The binder covers a surface of an Enterococcus GHKL domain-containing protein made up of a β-strand edge, the loops at either end and nearby helices. Everything reported here, structures and binding effects alike, is predicted by computation and has not been measured.

Target sequence: MVLIKSMNYSGLKDYSLEAIDDARHNPLKRIGDPAVRGLFYHFMEKANQSGVSYDIQVLNIINNIKADYIDVLRLLSIALNNAIEHCDKTRKEVPVSITINQTNERFYFKIENPADMSSTSLSKLMKRGSSMKKNGGLGLYNFSKITDKYLNANYGIKYLKRTKMFVLELAIYEKSISKIV

Starting binder, a 69-residue minibinder: MEEKKVKELMRKVLYDPENADKYLEELSKIIKGRFSAKEILELLEEVAGDEDFRIFLNPKGGYIKIKLN

This is the structural model for those sequences.
Amino acid sequence: MVLIKSMNYSGLKDYSLEAIDDARHNPLKRIGDPAVRGLFYHFMEKANQSGVSYDIQVLNIINNIKADYIDVLRLLSIALNNAIEHCDKTRKEVPVSITINQTNERFYFKIENPADMSSTSLSKLMKRGSSMKKNGGLGLYNFSKITDKYLNANYGIKYLKRTKMFVLELAIYEKSISKIV
Amino acid sequence: MEEKKVKELMRKVLYDPENADKYLEELSKIIKGRFSAKEILELLEEVAGDEDFRIFLNPKGGYIKIKLN
Repeated sequence: MVLIKSMNYSGLKDYSLEAIDDARHNPLKRIGDPAVRGLFYHFMEKANQSGVSYDIQVLNIINNIKADYIDVLRLLSIALNNAIEHCDKTRKEVPVSITINQTNERFYFKIENPADMSSTSLSKLMKRGSSMKKNGGLGLYNFSKITDKYLNANYGIKYLKRTKMFVLELAIYEKSISKIV
Repeated sequence: MEEKKVKELMRKVLYDPENADKYLEELSKIIKGRFSAKEILELLEEVAGDEDFRIFLNPKGGYIKIKLN
């Protein structure tokens, strides 16, 4: 019987579990663009090597983003690297939390990481030429320079002192956001 | 002189939120293409002091939204 011959007791179990879990437990399958998906796989690999916990939530299928393709890859790469490089490793149980979504109105990306900013400030993170390691600046200057190219984009920044969480948000709209304000 | 006005408007947005839209409109006109993100954050940090805040920006387009957490 073919079933008996192919029965690797351990291998068969592992194969069956992977097949069942593939689509529902891998949120990255909702990201249609392979280069964008590759950035998240690279982030996951780098985070694992650095002992950084994470969770990733993809709320809808990600497709056309109304900005230059390379600029989007740069923005996401900067944000993902920022979270790992500045993650407070003394709080290993607190994950880097990523939310990514696309609606008819906008592309939205949020990343939150534990961070100790007691000896720095948000304005210092925007310093030109700052290195992620010792200068506290992370390429957020470059992040802001890229987003400044687009009247249909904004980014949000906050630091929550009580929870010691840094938050970076990016929104790229279908239409210019130069509304009445 | 413009920095003083920017900080005054920031205080009004944060502490008089019922009228924030008109203050934000004035703030947008002053900062549009004239202030960097770093400069805006420095001024907001001075205004907010120890308060946590959230800011959304596009300085070149004059987009700014701020609120206390």

Below, residues numbered up to 69 are the binder's and those above 100 are the target's. The binder's first strand pairs with target Y155 and I157, while its third helix lies against L122, S123, M126 and K127. Each mutant is built on and compared with the reference, the best design so far.

## Mutant 1: E45P

The predicted binding outcome for E45P is a large loss. In the third helix, E45 hydrogen-bonds to the backbone of target L122 and S123 and to the S123 side chain. Proline cannot make these bonds and tends to distort helices. The mutant has no reliable bound structure.

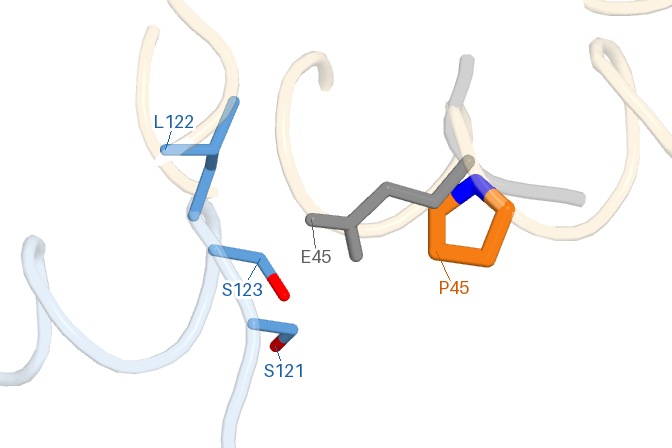
E45P overlaid on the reference pose near target S121, L122 and S123, with the old side chain gray, the new one orange and target residues blue. In every panel, a dashed line is a polar contact in that particular model; a bond that most other predictions lack is treated as absent in the text.

## Mutant 2: E51H+F53Y+N58D

For E51H+F53Y+N58D, we'd expect much weaker binding than the reference's. Originally, loop residue E51 grazes target K161, while on the first strand F53 rests against L122 and N58 hydrogen-bonds to the Y150 and A153 backbone. Aspartate lacks asparagine's hydrogen-bond donor, which may matter, but the mutant cannot be placed with confidence and no single swap can be blamed.

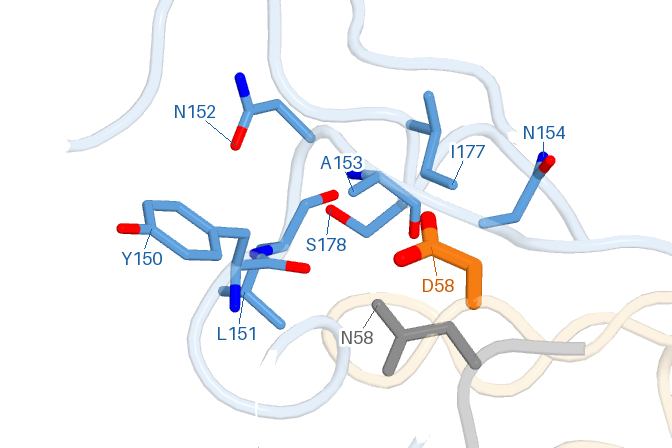
N58D overlaid on the reference pose near target Y150, A153 and N154.

## Mutant 3: E42N

The binder is changed by E42N, and the modelled result is impaired binding. E42, in the third helix, sits against target S123, which the shorter asparagine hardly reaches. A new contact between E45 and L122 apparently does not compensate.

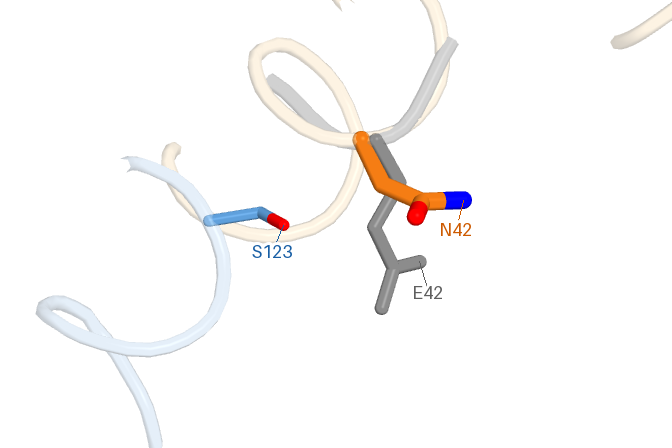
E42N beside target S123.

## Mutant 4: G61Q

Carrying G61Q, the binder is predicted to attach more firmly. The loop glycine only brushes target L151, whereas glutamine lies against Y150 and L151 and hydrogen-bonds to the D148 backbone. Elsewhere, D52 gains a salt bridge with K161 and N58 a hydrogen bond to the T147 backbone. The added side chain probably helps secure this end of the interface. This mutant becomes the reference.

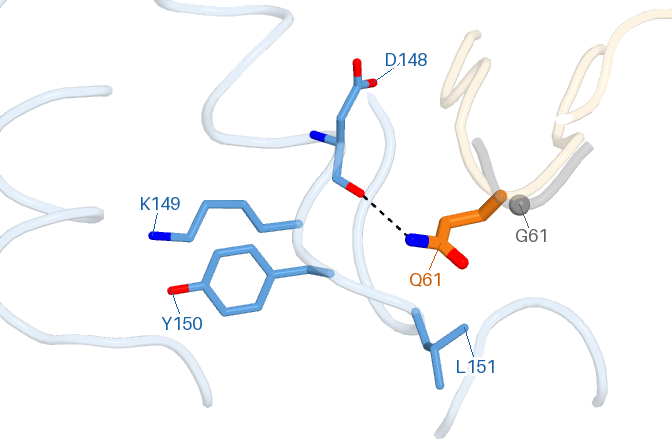
G61Q beside target D148, K149, Y150 and L151.

## Mutant 5: Q61Y

The binder with Q61Y underperforms the reference in predicted binding. Tyrosine still meets target Y150 and L151 but loses the hydrogen bond to D148, and the D52–K161 and N58–T147 links also disappear. Bulk alone seems a poor substitute for a well-placed amide, so Q61 stays.

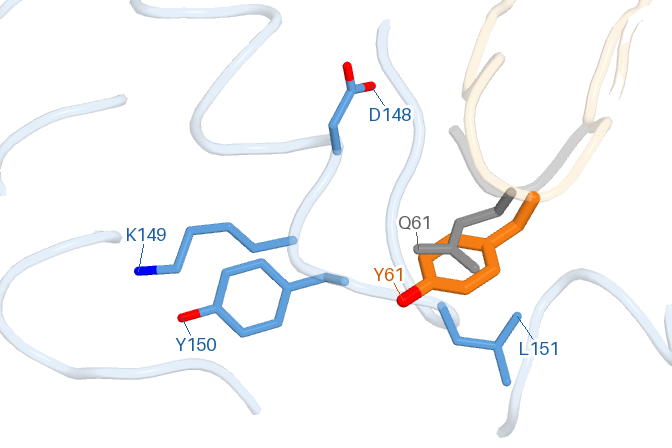
Q61Y beside target D148, K149, Y150 and L151.

## Mutant 6: E45D

With E45D, computed binding gets far worse, and no dependable bound structure emerges. Aspartate keeps the charge but is one methylene shorter. This suggests that the hydrogen bonds to target L122 and S123 need glutamate's reach.

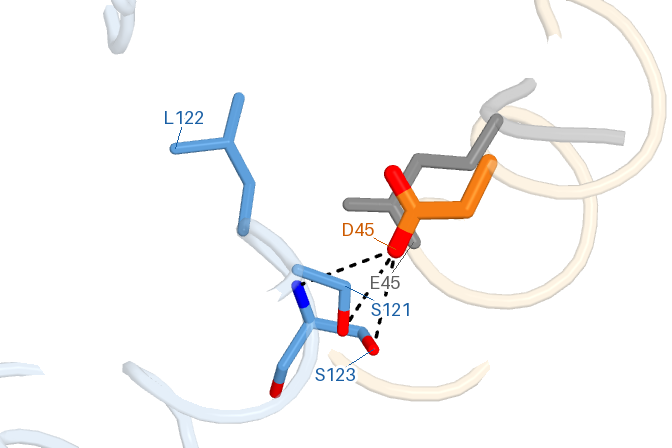
E45D near target S121, L122 and S123.

## Mutant 7: L57Y

The predicted outcome for L57Y is a loss of binding. On the first strand, both side chains lie against target Y155 and the backbone pairing with it survives. Neighboring F56 even gains contacts with N154, Y155 and A171. The contacts do not account for the decline.

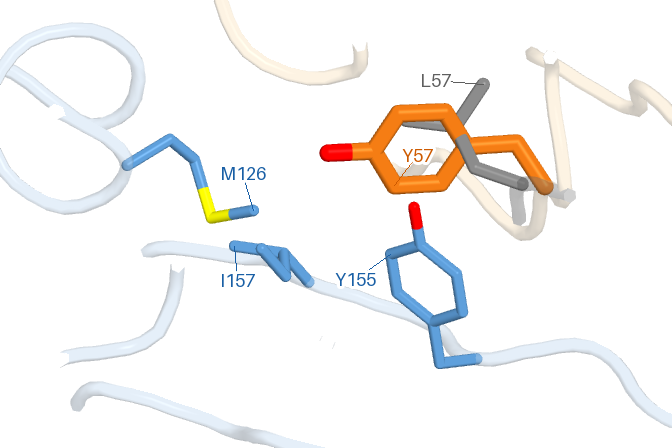
L57Y near target M126, Y155 and I157.

## Mutant 8: E51D

For E51D, we'd expect binding on par with the reference's. Either acid only skims target K161 from its loop, so shortening it has little to disturb. The reference keeps E51.

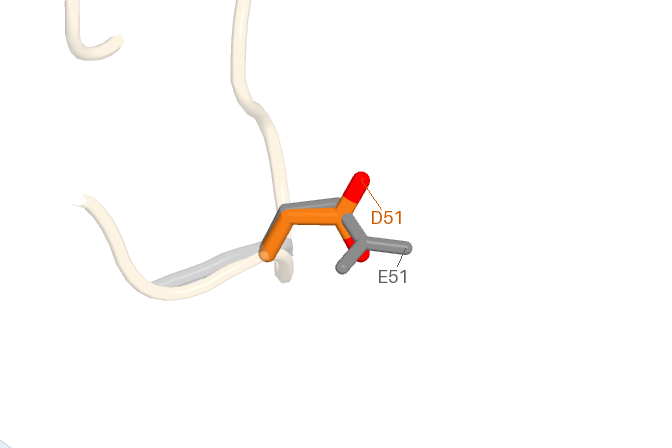
E51D, with no target residue close enough to be drawn.

## Mutant 9: Q61N

Changing the binder by Q61N impairs predicted binding. The shorter amide hydrogen-bonds to the backbone of target L151 instead of D148, and still touches L151 but no longer Y150. F56 gains contact with Y155, while the D52–K161 salt bridge goes. Glutamine's length probably lets it span D148, Y150 and L151 together.

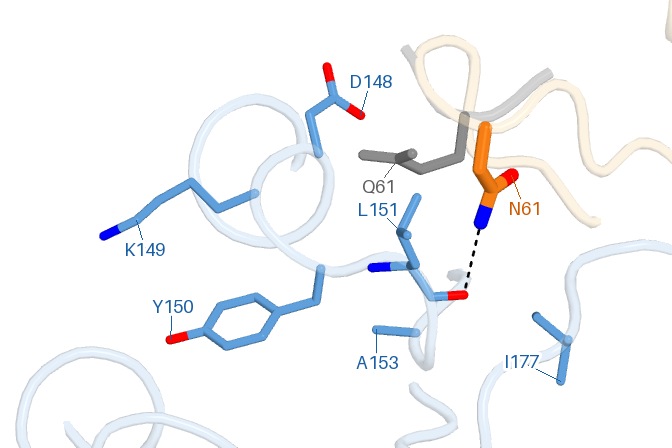
Q61N near target D148, Y150, L151 and A153.

## Mutant 10: E45L+D50E+Q61E

Carrying E45L+D50E+Q61E, the binder is expected to attach far less firmly, and its position on the target is uncertain. Leucine cannot reproduce E45's hydrogen bonds, and E61 lacks the donor that Q61 offers the target's D148 backbone. Loop residue D50 bonds to K161 through its backbone, which glutamate could in principle retain. The earlier swaps at 45 make E45L a suspect, but these three effects cannot be separated.

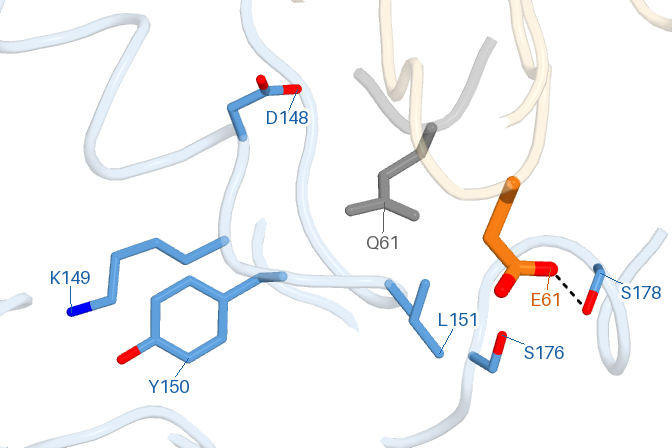
Q61E near target D148, K149, Y150 and L151.

## Mutant 11: E45H

The binder with E45H falls far short of the reference in modelled binding. Histidine makes no lasting contact with the target, so the hydrogen bonds to L122 and S123 are gone, as is the D52–K161 salt bridge. Polarity alone seems insufficient where a carboxylate of the right length fits.

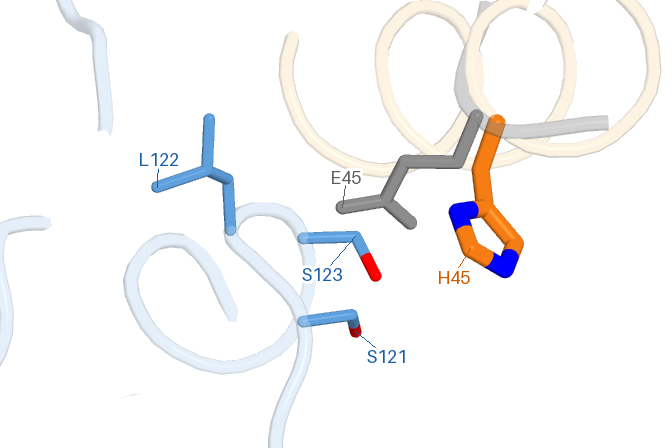
E45H near target S121, L122 and S123.

## Mutant 12: K38E

When it comes to K38E, predicted binding gets better. Both residues lie against target S123, M126 and K127 from the third helix, while the E42–S123 contact and the D52–K161 salt bridge drop out. An acid might suit the nearby K127, but no salt bridge forms with it, and the contacts leave the gain unexplained. E38 is carried forward.

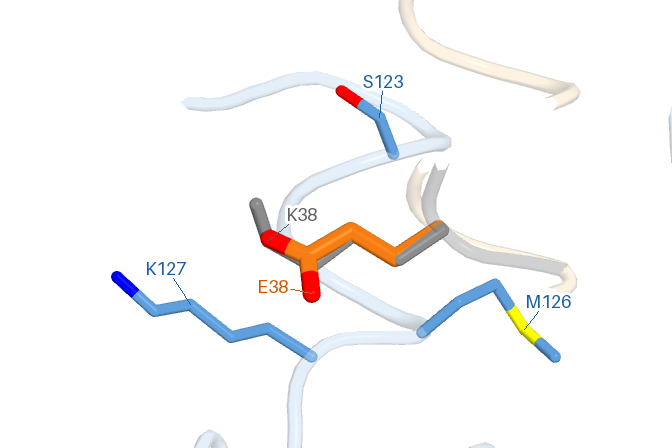
K38E beside target S123, M126 and K127.

## Mutant 13: D52A

The computed binding outcome for D52A is a large loss. From the loop before the first strand, D52 nestles against target L160 and K161 and hydrogen-bonds to the K161 backbone. Alanine keeps no steady contact. This reference already lacks the salt bridge, so the lost hydrogen bond and packing are the likelier cause.

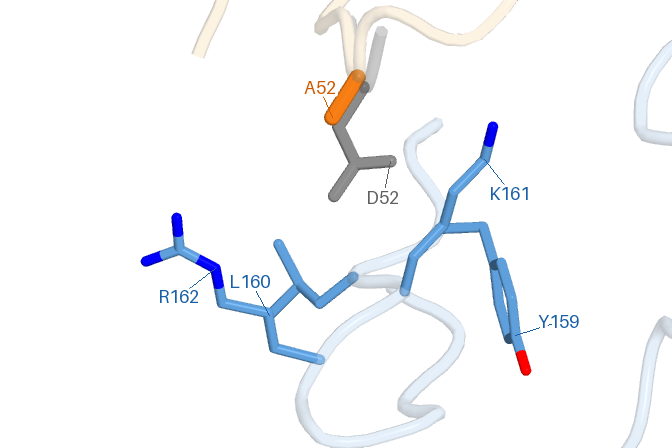
D52A near target Y159, L160, K161 and R162.

## Mutant 14: F56W

For F56W, we'd expect stronger binding than the reference's. On the first strand, phenylalanine contacts target G156 and E169, whereas tryptophan contacts Y155 and G156. The backbone of G49 also gains a hydrogen bond to K161. Glycine leaves an open patch on the target strand, which the broader ring plausibly covers better. W56 joins the reference.

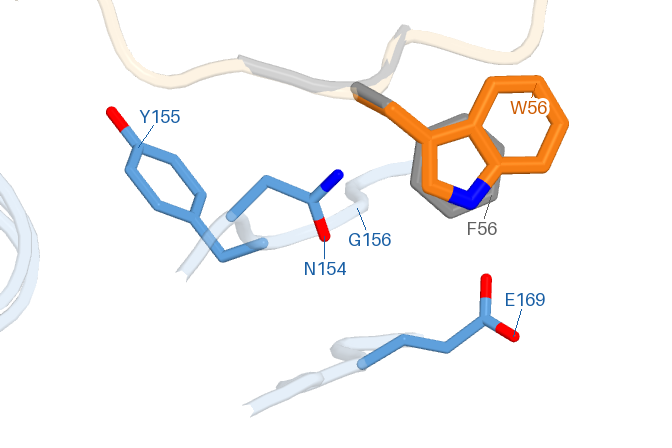
F56W beside target N154, Y155, G156 and E169.

## Mutant 15: L57M

The swap L57M has no net effect on predicted binding. Methionine preserves both the backbone pairing and the side-chain contact with target Y155. Set beside L57Y, this suggests a preference for a flexible, nonaromatic hydrophobic residue. L57 stays.

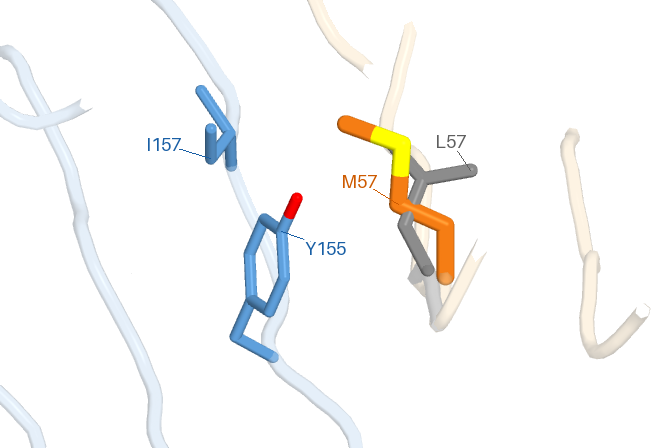
L57M beside target Y155 and I157.

## Mutant 16: R54E+K60E+N69V

Carrying R54E+K60E+N69V, the binder is predicted to attach more firmly. On the first strand, E54 keeps contact with target K158 and removes arginine's like-charge pairing with it, but sits near the acidic E169. Loop residue E60 still touches D148, now with a like charge. At the C-terminus, N69 grazes K158 and L160, and valine grazes only L160. The D52–K161 salt bridge returns and the G49 hydrogen bond goes. Reduced repulsion at K158 may contribute, but no swap is tested alone. All three are carried forward.

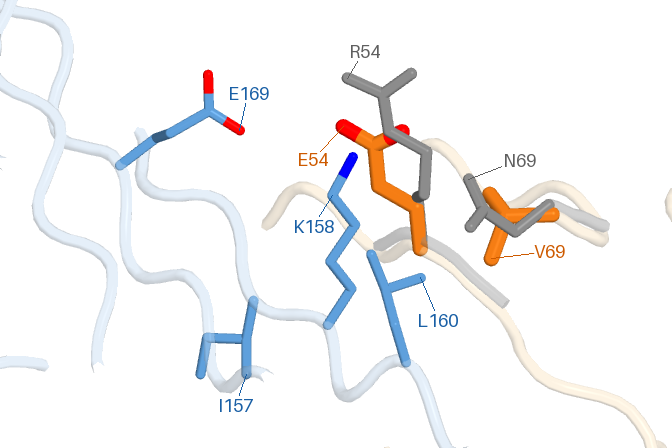
R54E and N69V near target I157, K158, L160 and E169.

## Mutant 17: E38K

The binder with E38K roughly matches the reference in predicted binding. Lysine makes the same contacts with target S123, M126 and K127, and V69 settles against L160. Undoing K38E costs nothing evident here, so its earlier benefit may depend on the surrounding sequence. E38 stays.

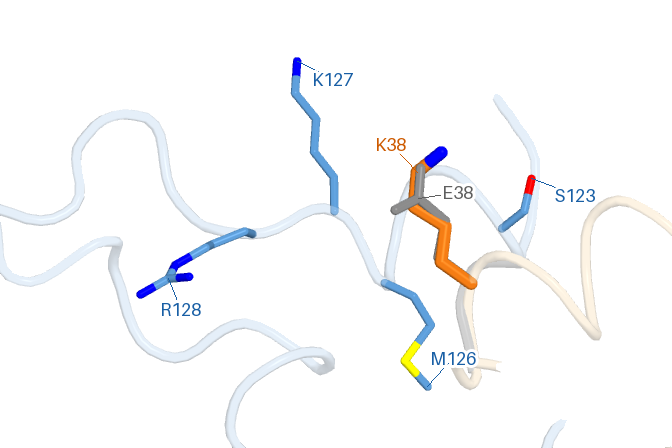
E38K near target S123, M126, K127 and R128.

## What the target favors

The best design is mutant 16, which carries K38E+R54E+F56W+K60E+G61Q+N69V. It is predicted to bind far better than the starting binder, with a confidently modelled interface.

Final sequence: MEEKKVKELMRKVLYDPENADKYLEELSKIIKGRFSAEEILELLEEVAGDEDFEIWLNPEQGYIKIKLV

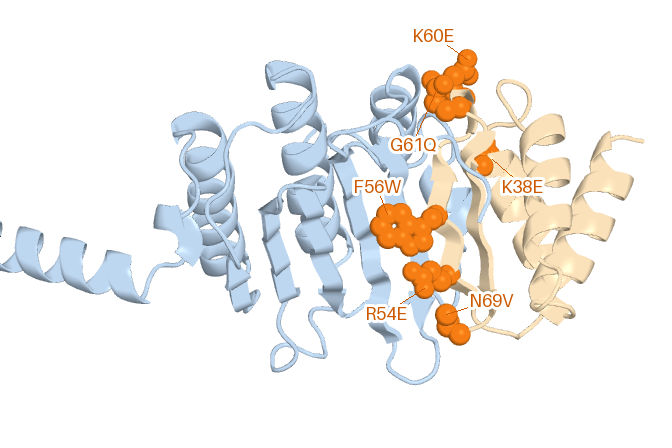
The final complex, with the target pale blue, the binder pale orange and side chains that differ from the start as orange spheres.

The predictions favor a binder strand paired with the target's strand edge, through the backbones of I55 and L57 to I157 and Y155. They prefer tryptophan at 56, which in the final design covers N154, Y155, G156, E169 and A171, and leucine or methionine at 57.

Around that strand, they favor polar side chains of the right reach: glutamate at 45 for target L122 and S123, aspartate at 52 for K161, and glutamine at 61 for D148, Y150 and L151. N58's backbone-directed hydrogen bonds and the hydrophobic contacts of A37, L41 and F53 with the L122–M126 patch persist, though none is tested alone. Position 51 accepts either acid, the charge preference at 38 is uncertain, and E54, E60 and V69 are supported only as a set.

The predictions argue against replacing E45, even with aspartate, and against alanine at 52, asparagine at 42 or 61, and tyrosine at 57 or 61.